Interviewer: The target is a carrier domain-containing protein from Paenibacillus woosongensis: MDMRRIVLELIEKVLESQNSLNPDENLVDQGLDSIKTIQFIVQLEEKIGITIADDDLLMENFDRIEKIISLIDKNLVK

The starting binder is an antibody Fv: VH: QVQLQESGPELVKPGASVKISCKASGYDFTSNVDSWVKQSNGKSLEWIGIILNDSPFKNYNQKFKGKATLTVDQASSTAYMQLNSLTSEDSAVYYCVRINLNNNPRGYWGQGTTLTVSS VL: DIVLTQSPSSIYASLGERVTLTCKASQDIRKILNWFQQKPGKSPKTLIYRASNLADGVPSRFSGGGSGQDYSLTISSLEFEDIGIYYCLQILALPWTFGGGTRLEIK

Backbone model:
């Protein structure tokens, strides 16, 4: 499963940006906030079939693509 | 237009529980975030938590964990907040705020529910 | 938690005056800041989102600005209906946090 592609697609959908997402830049600078992060988490959990632990629901865990991928990998290893 | 109607004022005894409702009328959107806010002394505002209408997702301000429980009835577009083990410190006006995730980042505020906890 | 400090706590100003309220955050909140107005006896109403975007139906005399830790709300020409309390709110991170409010009155 190409997790990076899935994450990029979901983030772009949530941000509704007119510009292409820059995956190497901080997502908050590209329009992410707590509401959009919640939208992303719900869509991600639904698409991948995982549940992100409450302790991992910190905004700093979602402000970069690589952090999101690492979080997903953590929750897939069970 | 979406209108949020909260349940009416509550006068309760210490130690009781109360359940405040927040119902939308007019058009109802398929995806909403319901947030709850406490206003103390007519000024101080505190965020209580959020709950989604179409997902089991919820998140609470740590200060209100164990005090508040958020639920929704999606079929009736009604959000609920239950407050437990009431003390005089829980006396406040409680607002629901509803944000439609599909259309607009702007929230709609309810009219507020005055809760008075008295011995 | 991100602390928002609003100043001044009260403003007394004349009709037609330019009024500026400030909100200082304890850390960089990257313009993820909203402003609300609460008129006497009413529920709050959103004025500004993402620091500078005017919400629908809000008069154009309202404007917002700032970045980093320092934000402001400006009323270009004060009107009688602008009496009330103004709050800032950050939604960058949970828990969402509010400023203490600025009360605006006509002298």

Where do they meet?

Designer: On a mostly helical patch of the target, where hydrophobic Val28, Ile35, Ile38, Val42 and Leu57 lie among polar Asp29, Asp33, Ser34 and Gln39. HC and LC mark the binder's heavy and light chains, residues without a chain label are the target's, and numbering is sequential along each chain. All structures and outcomes here come from computational prediction of the interface, not from measurement.

Interviewer: The first variant is HC S55T + HC F57Y + HC L101Q + LC L94V. HC Ser55 touches Val42, HC Phe57 covers Ile38, Val42 and Leu57, HC Leu101 meets Gln39, and LC Leu94 meets Ser34. What happens?

Designer: It scores level with the start, which remains the template, the best design so far. HC Gln101 gains a hydrogen bond to Gln39, while HC Tyr57 loses Leu57 and LC Val94 only grazes the target. These changes may cancel.

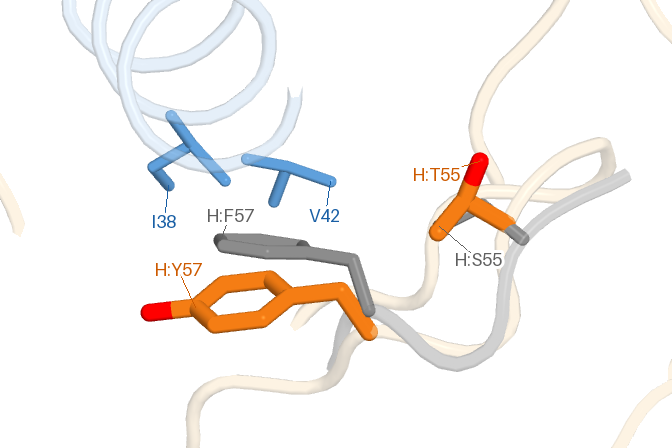
HC F57Y + HC S55T near Ile38 and Val42, with the old binder laid onto the new pose, old side chains gray, new ones orange and target residues blue. Here and below, any dashes link polar atoms that lie close in one sampled model; the description keeps to bonds found in a majority of the models.

Interviewer: What about HC I50Q + HC S55N + HC F57M + LC L92V? The original HC residues cover Ile38, Val42 and Leu57, and LC Leu92 rests on Val28.

Designer: That is a poorer predicted binder, with no reliable placement on the target. Weakened hydrophobic packing is plausible, but no single substitution can be blamed.

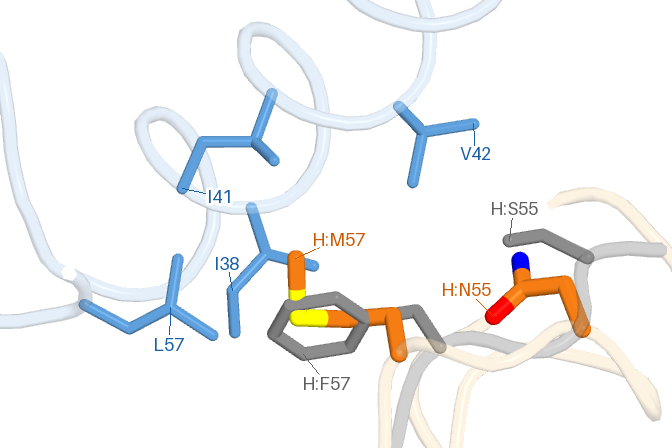
HC F57M + HC S55N, laid onto the template's pose, near Ile38, Ile41, Val42 and Leu57.

Interviewer: And HC I50M + HC L101S + LC L92S + LC L94M, replacing residues against Ile38, Gln39, Val28 and Ser34, respectively?

Designer: It scores below the template, and its docking is uncertain. The serines may offer too little nonpolar surface to replace leucines.

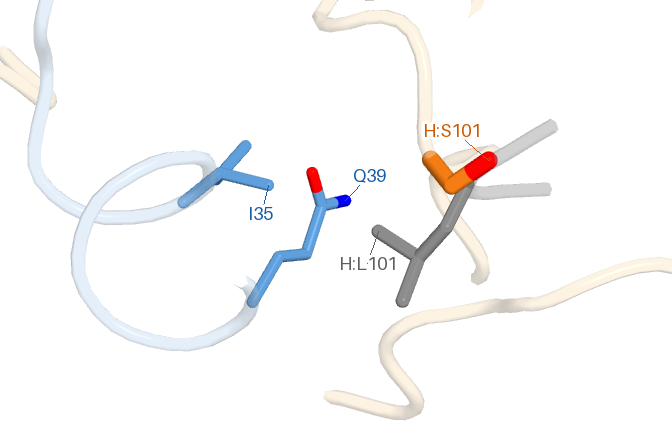
HC L101S beside Ile35 and Gln39.

Interviewer: LC I32V shortens a CDR-L1 side chain lying against Asp33. How does it fare?

Designer: It scores far above the start and becomes the template. LC Val32 only brushes Val28, Leu32 and Asp33, while LC Arg50 gains a hydrogen bond to the Leu32 backbone and LC Arg30 gains packing against Asn26. Less bulk probably lets these neighbors settle closer.

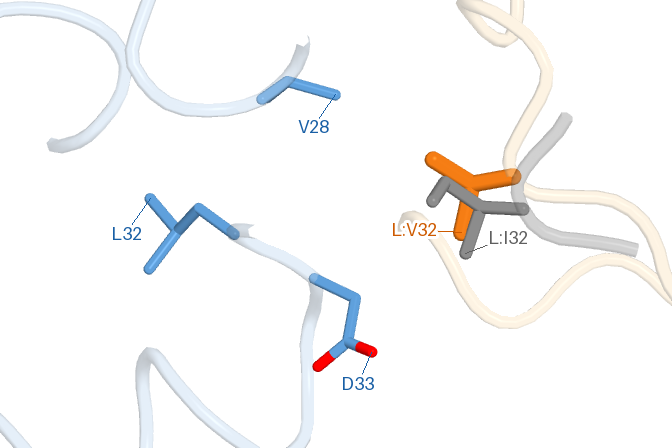
LC I32V with Val28, Leu32 and Asp33.

Interviewer: Take HC S31T + HC I99M + HC N103W + LC R30L. HC Ser31 and HC Asn103 have no stable contacts, HC Ile99 touches Ile35, and LC Arg30 meets Asn26 and Val28 and forms a salt bridge with Asp29.

Designer: The result is a much poorer predicted binder, without a dependable pose. Leucine cannot pair with Asp29, which may contribute, though the other substitutions could matter too.

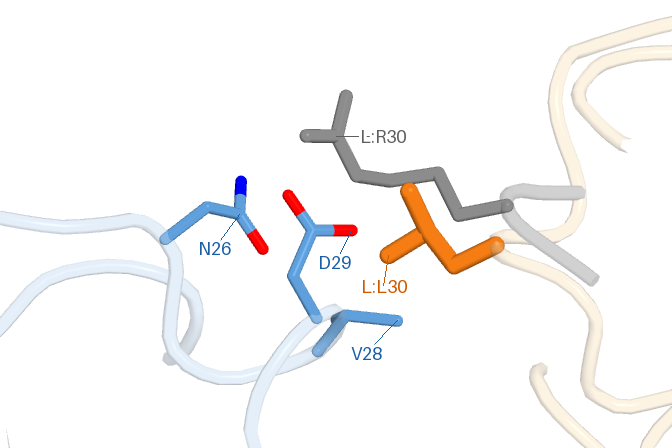
LC R30L, laid onto the template's pose, near Asn26, Val28 and Asp29.

Interviewer: How about HC L101M + HC P105Y + LC R30Y + LC L92F? HC Leu101 touches Gln39, HC Pro105 has no lasting contact, and LC Arg30 holds its salt bridge. LC Leu92 meets Val28 and Met59, with a backbone hydrogen bond to Ser34.

Designer: This scores above the template and replaces it. In CDR-H3, HC Met101 reaches Ile35 as well as Gln39, and HC Tyr105 lies against Asp33 and Ile35, hydrogen-bonding to the aspartate. LC Tyr30 keeps Val28 and hydrogen-bonds to Asp29, LC Phe92 adds Asp33, and LC Arg50 trades bonds to the Val28 and Gly31 backbones for a salt bridge with Asp33. Tyrosine plausibly suits acids bordered by hydrophobic residues, but the credit belongs to the group.

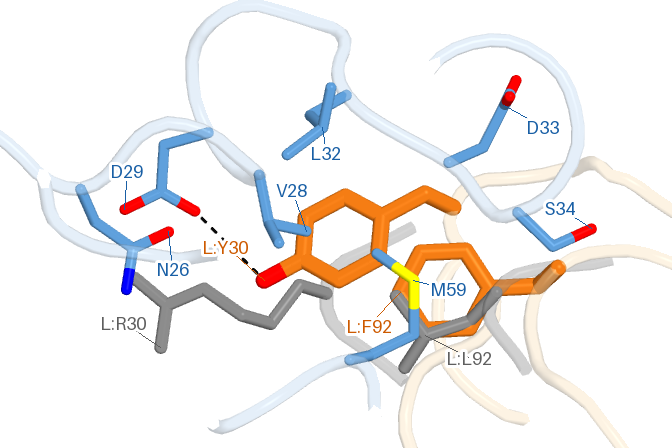
LC L92F + LC R30Y around Val28, Asp29, Asp33, Ser34 and Met59.

Interviewer: What does HC F57W do to the CDR-H2 contact with Ile38, Val42 and Leu57?

Designer: Predicted binding is about the same, so phenylalanine stays. Tryptophan covers the same residues while HC Ser55 loses Val42, so the larger ring seems to add little.

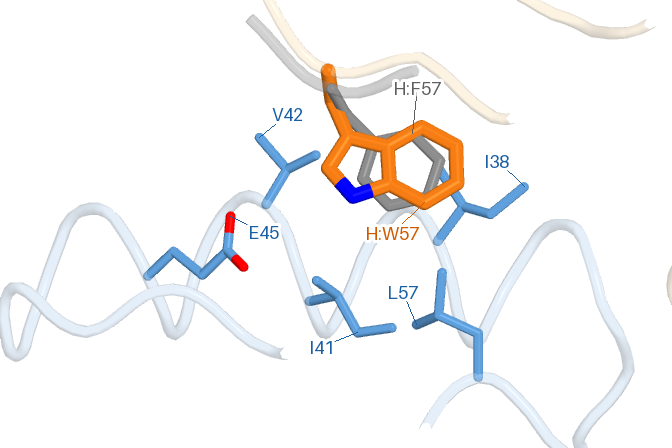
HC F57W among Ile38, Ile41, Val42, Glu45 and Leu57.

Interviewer: And LC L94N, where the CDR-L3 leucine now only skims Ser34 and Ile38?

Designer: It scores far below the template. Asparagine skims the same residues, but LC Trp96 loses its hydrogen bond to Ser34. A polar amide here may unsettle that neighboring interaction.

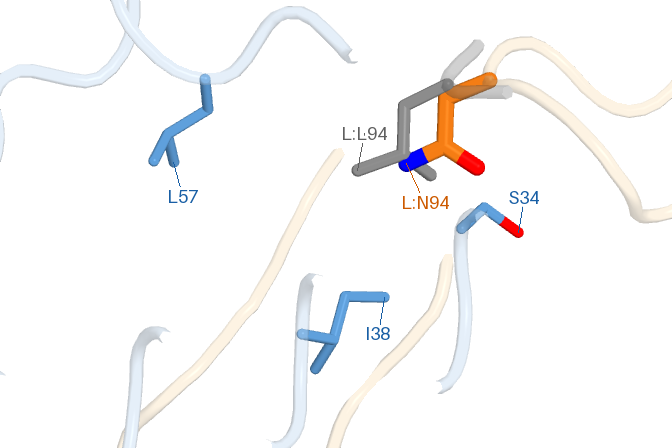
LC L94N near Ser34, Ile38 and Leu57.

Interviewer: HC Y105R replaces the tyrosine that bonds to Asp33 and leans on Ile35. What follows?

Designer: A poorer predicted binder. Arginine forms a salt bridge with Asp33 and still touches Ile35, but sits near positively charged Lys36. Repulsion and loss of the ring probably outweigh the new pairing.

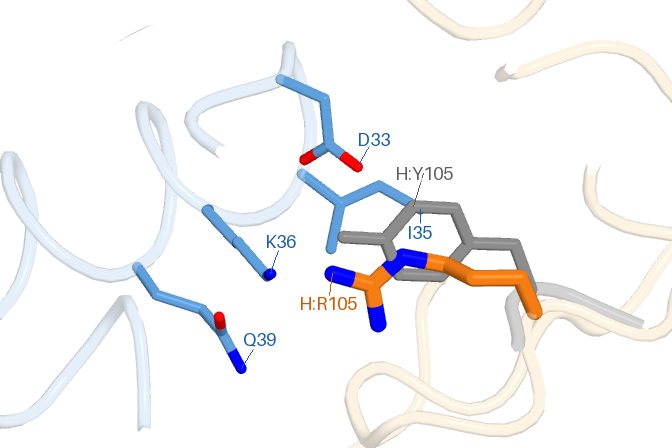
HC Y105R with Asp33, Ile35, Lys36 and Gln39.

Interviewer: What about HC K58T, at a CDR-H2 lysine that just reaches Asp54?

Designer: It is a better predicted binder and becomes the template. Threonine has no stable target contact, but LC Leu94 now nestles against Ser34 and Ile38, while HC Ser55 leaves Val42. The benefit may be indirect, through a shift in seating.

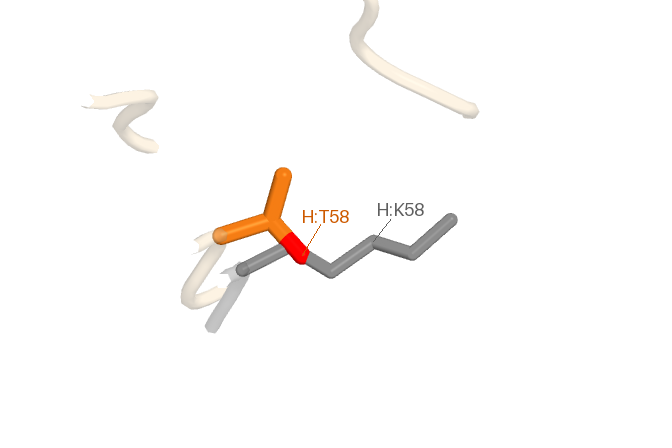
HC K58T, with no target residue close enough to draw.

Interviewer: Consider HC V33D + HC I50Y + LC I91N + LC F92Y. HC Val33 grazes Ile35, and HC Ile50 touches Ile38. Both LC residues bond to Ser34 through their backbones, and LC Phe92 also covers Val28, Asp33 and Met59.

Designer: It scores below the template and docks differently. HC Asp33 hydrogen-bonds to Ser34, HC Tyr50 to the target's Asp33, and LC Tyr92 to Gln43, while LC Asn91 brushes Ile38. These bonds apparently do not make up for the original arrangement.

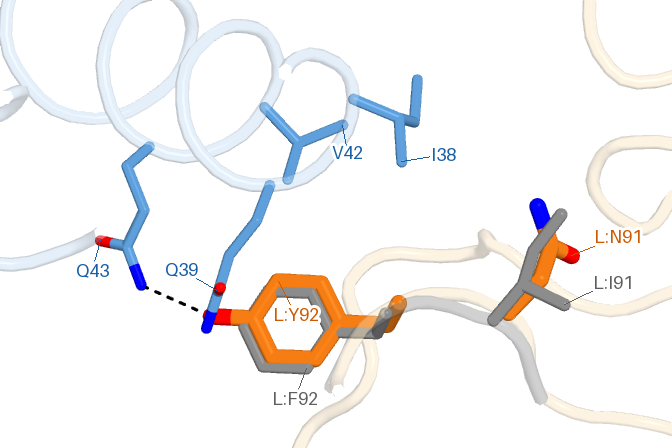
LC F92Y + LC I91N near Ile38, Gln39, Val42 and Gln43, with the old binder laid onto the new pose.

Interviewer: And HC N102Y, at a CDR-H3 position with no regular target partner?

Designer: It roughly ties with the template and is not kept. Tyrosine hydrogen-bonds to Gln39, but LC Tyr30 loses packing against Asp29, perhaps offsetting that.

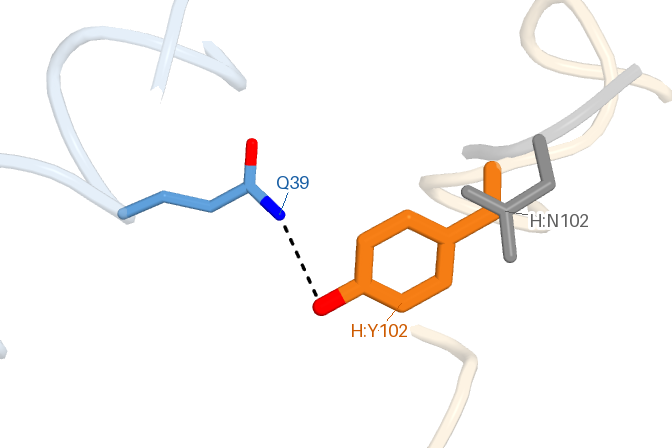
HC N102Y beside Gln39.

Interviewer: HC D34Y changes a CDR-H1 residue that also lacks a target partner. How does that go?

Designer: The variant scores below the template. Tyrosine finds no partner either, and LC Leu94 loses its packing against Ser34 and Ile38. The bulk may distort the binder's own surface.

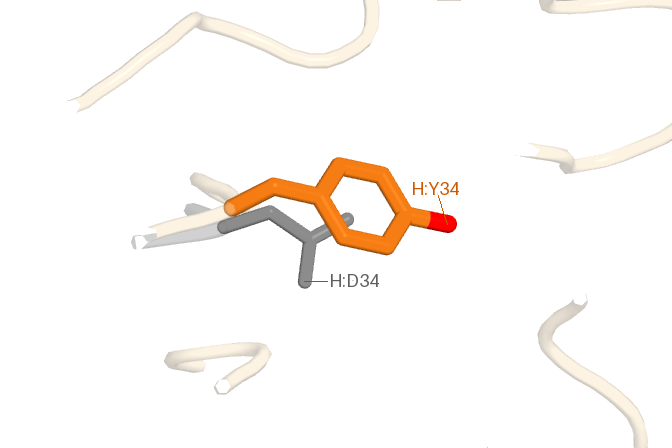
HC D34Y, with no target residue within drawing range.

Interviewer: What of HC T58I + HC M101I + HC N103D + LC Y30R? HC Thr58 and HC Asn103 lack steady contacts, HC Met101 spans Ile35 and Gln39, and LC Tyr30 engages Val28 and Asp29.

Designer: Together they make a poorer predicted binder. HC Ile58 and HC Asp103 remain unengaged, HC Ile101 keeps only Ile35, and LC Arg30 restores the Asp29 salt bridge. Losing Gln39 or the tyrosine ring could matter, but neither is isolated.

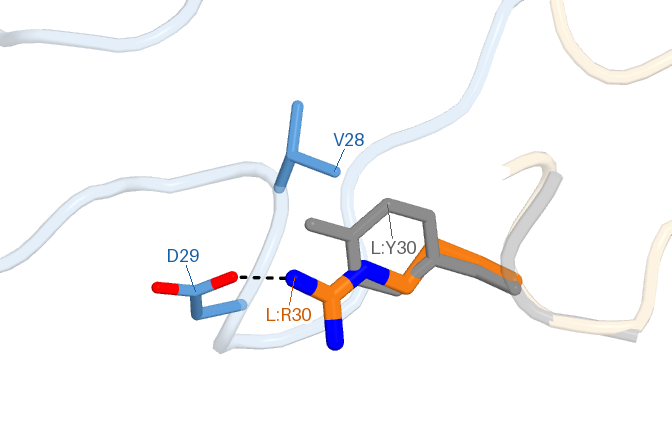
LC Y30R with Val28 and Asp29.

Interviewer: And HC P56S, at a CDR-H2 proline without a stable contact?

Designer: It scores about even, so the template stands. Serine makes no stable contact either. HC Leu52 gains Gln39 and HC Ser55 regains Val42, while LC Arg50 loses both its Asp33 salt bridge and its proximity to Lys36, possibly a balanced exchange.

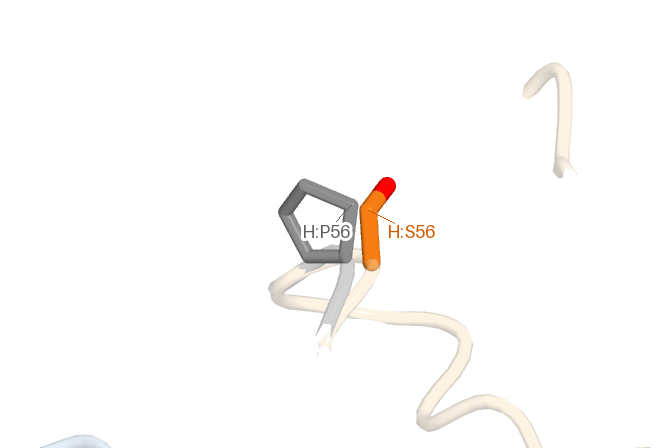
HC P56S, with no target residue near enough to show.

Interviewer: LC Y30W replaces the tyrosine resting on Val28 and Asp29 and hydrogen-bonding to the latter. What happens?

Designer: It scores below the template. Tryptophan keeps Val28 but loses Asp29, suggesting that a ring alone is insufficient without a well-placed hydrogen-bond donor.

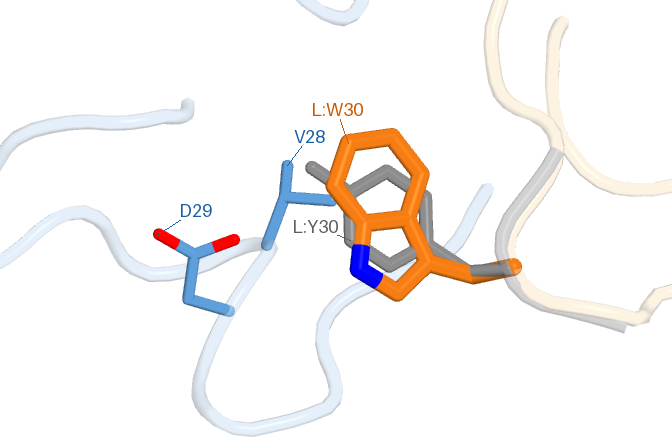
LC Y30W beside Val28 and Asp29.

Interviewer: Which design is best overall?

Designer: The one carrying HC K58T + HC L101M + HC P105Y + LC R30Y + LC I32V + LC L92F. It scores far above the start, with a confidently predicted interface: VH: QVQLQESGPELVKPGASVKISCKASGYDFTSNVDSWVKQSNGKSLEWIGIILNDSPFTNYNQKFKGKATLTVDQASSTAYMQLNSLTSEDSAVYYCVRINMNNNYRGYWGQGTTLTVSS VL: DIVLTQSPSSIYASLGERVTLTCKASQDIYKVLNWFQQKPGKSPKTLIYRASNLADGVPSRFSGGGSGQDYSLTISSLEFEDIGIYYCLQIFALPWTFGGGTRLEIK

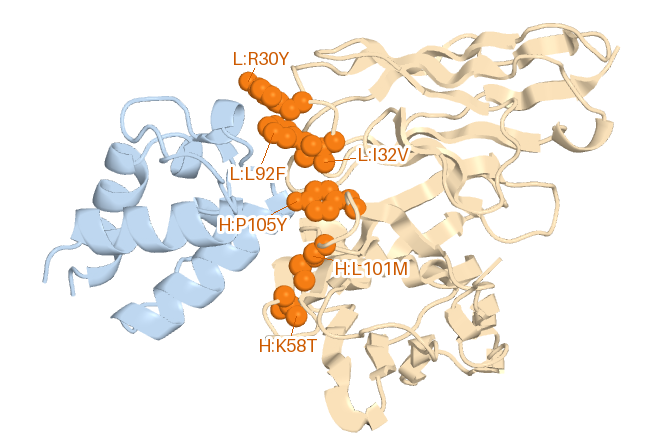
The whole final complex, target pale blue and binder pale orange, with side chains that differ from the start as orange spheres.

Interviewer: What does this target want from a binder?

Designer: The predictions favor hydrophobic cover around precisely placed hydrogen bonds. HC Ile50, HC Leu52 and HC Phe57 cover Ile38, with the ring extending to Val42 and Leu57, while flexible HC Met101 spans Ile35 and Gln39. Ser34 is held by LC Trp96 and the backbones of LC Ile91 and LC Phe92, with nonpolar LC Leu94 alongside. LC Tyr30 and HC Tyr105 both pack and donate hydrogen bonds, to Asp29 and Asp33 respectively. Salt bridges join LC Arg50 to Asp33 and HC Lys65 to Asp54.

They also favor the smaller LC Val32 and HC Thr58, although neither makes much direct contact. They disfavor asparagine at LC 94, arginine at HC 105 near Lys36, tryptophan at LC 30 and tyrosine at HC 34.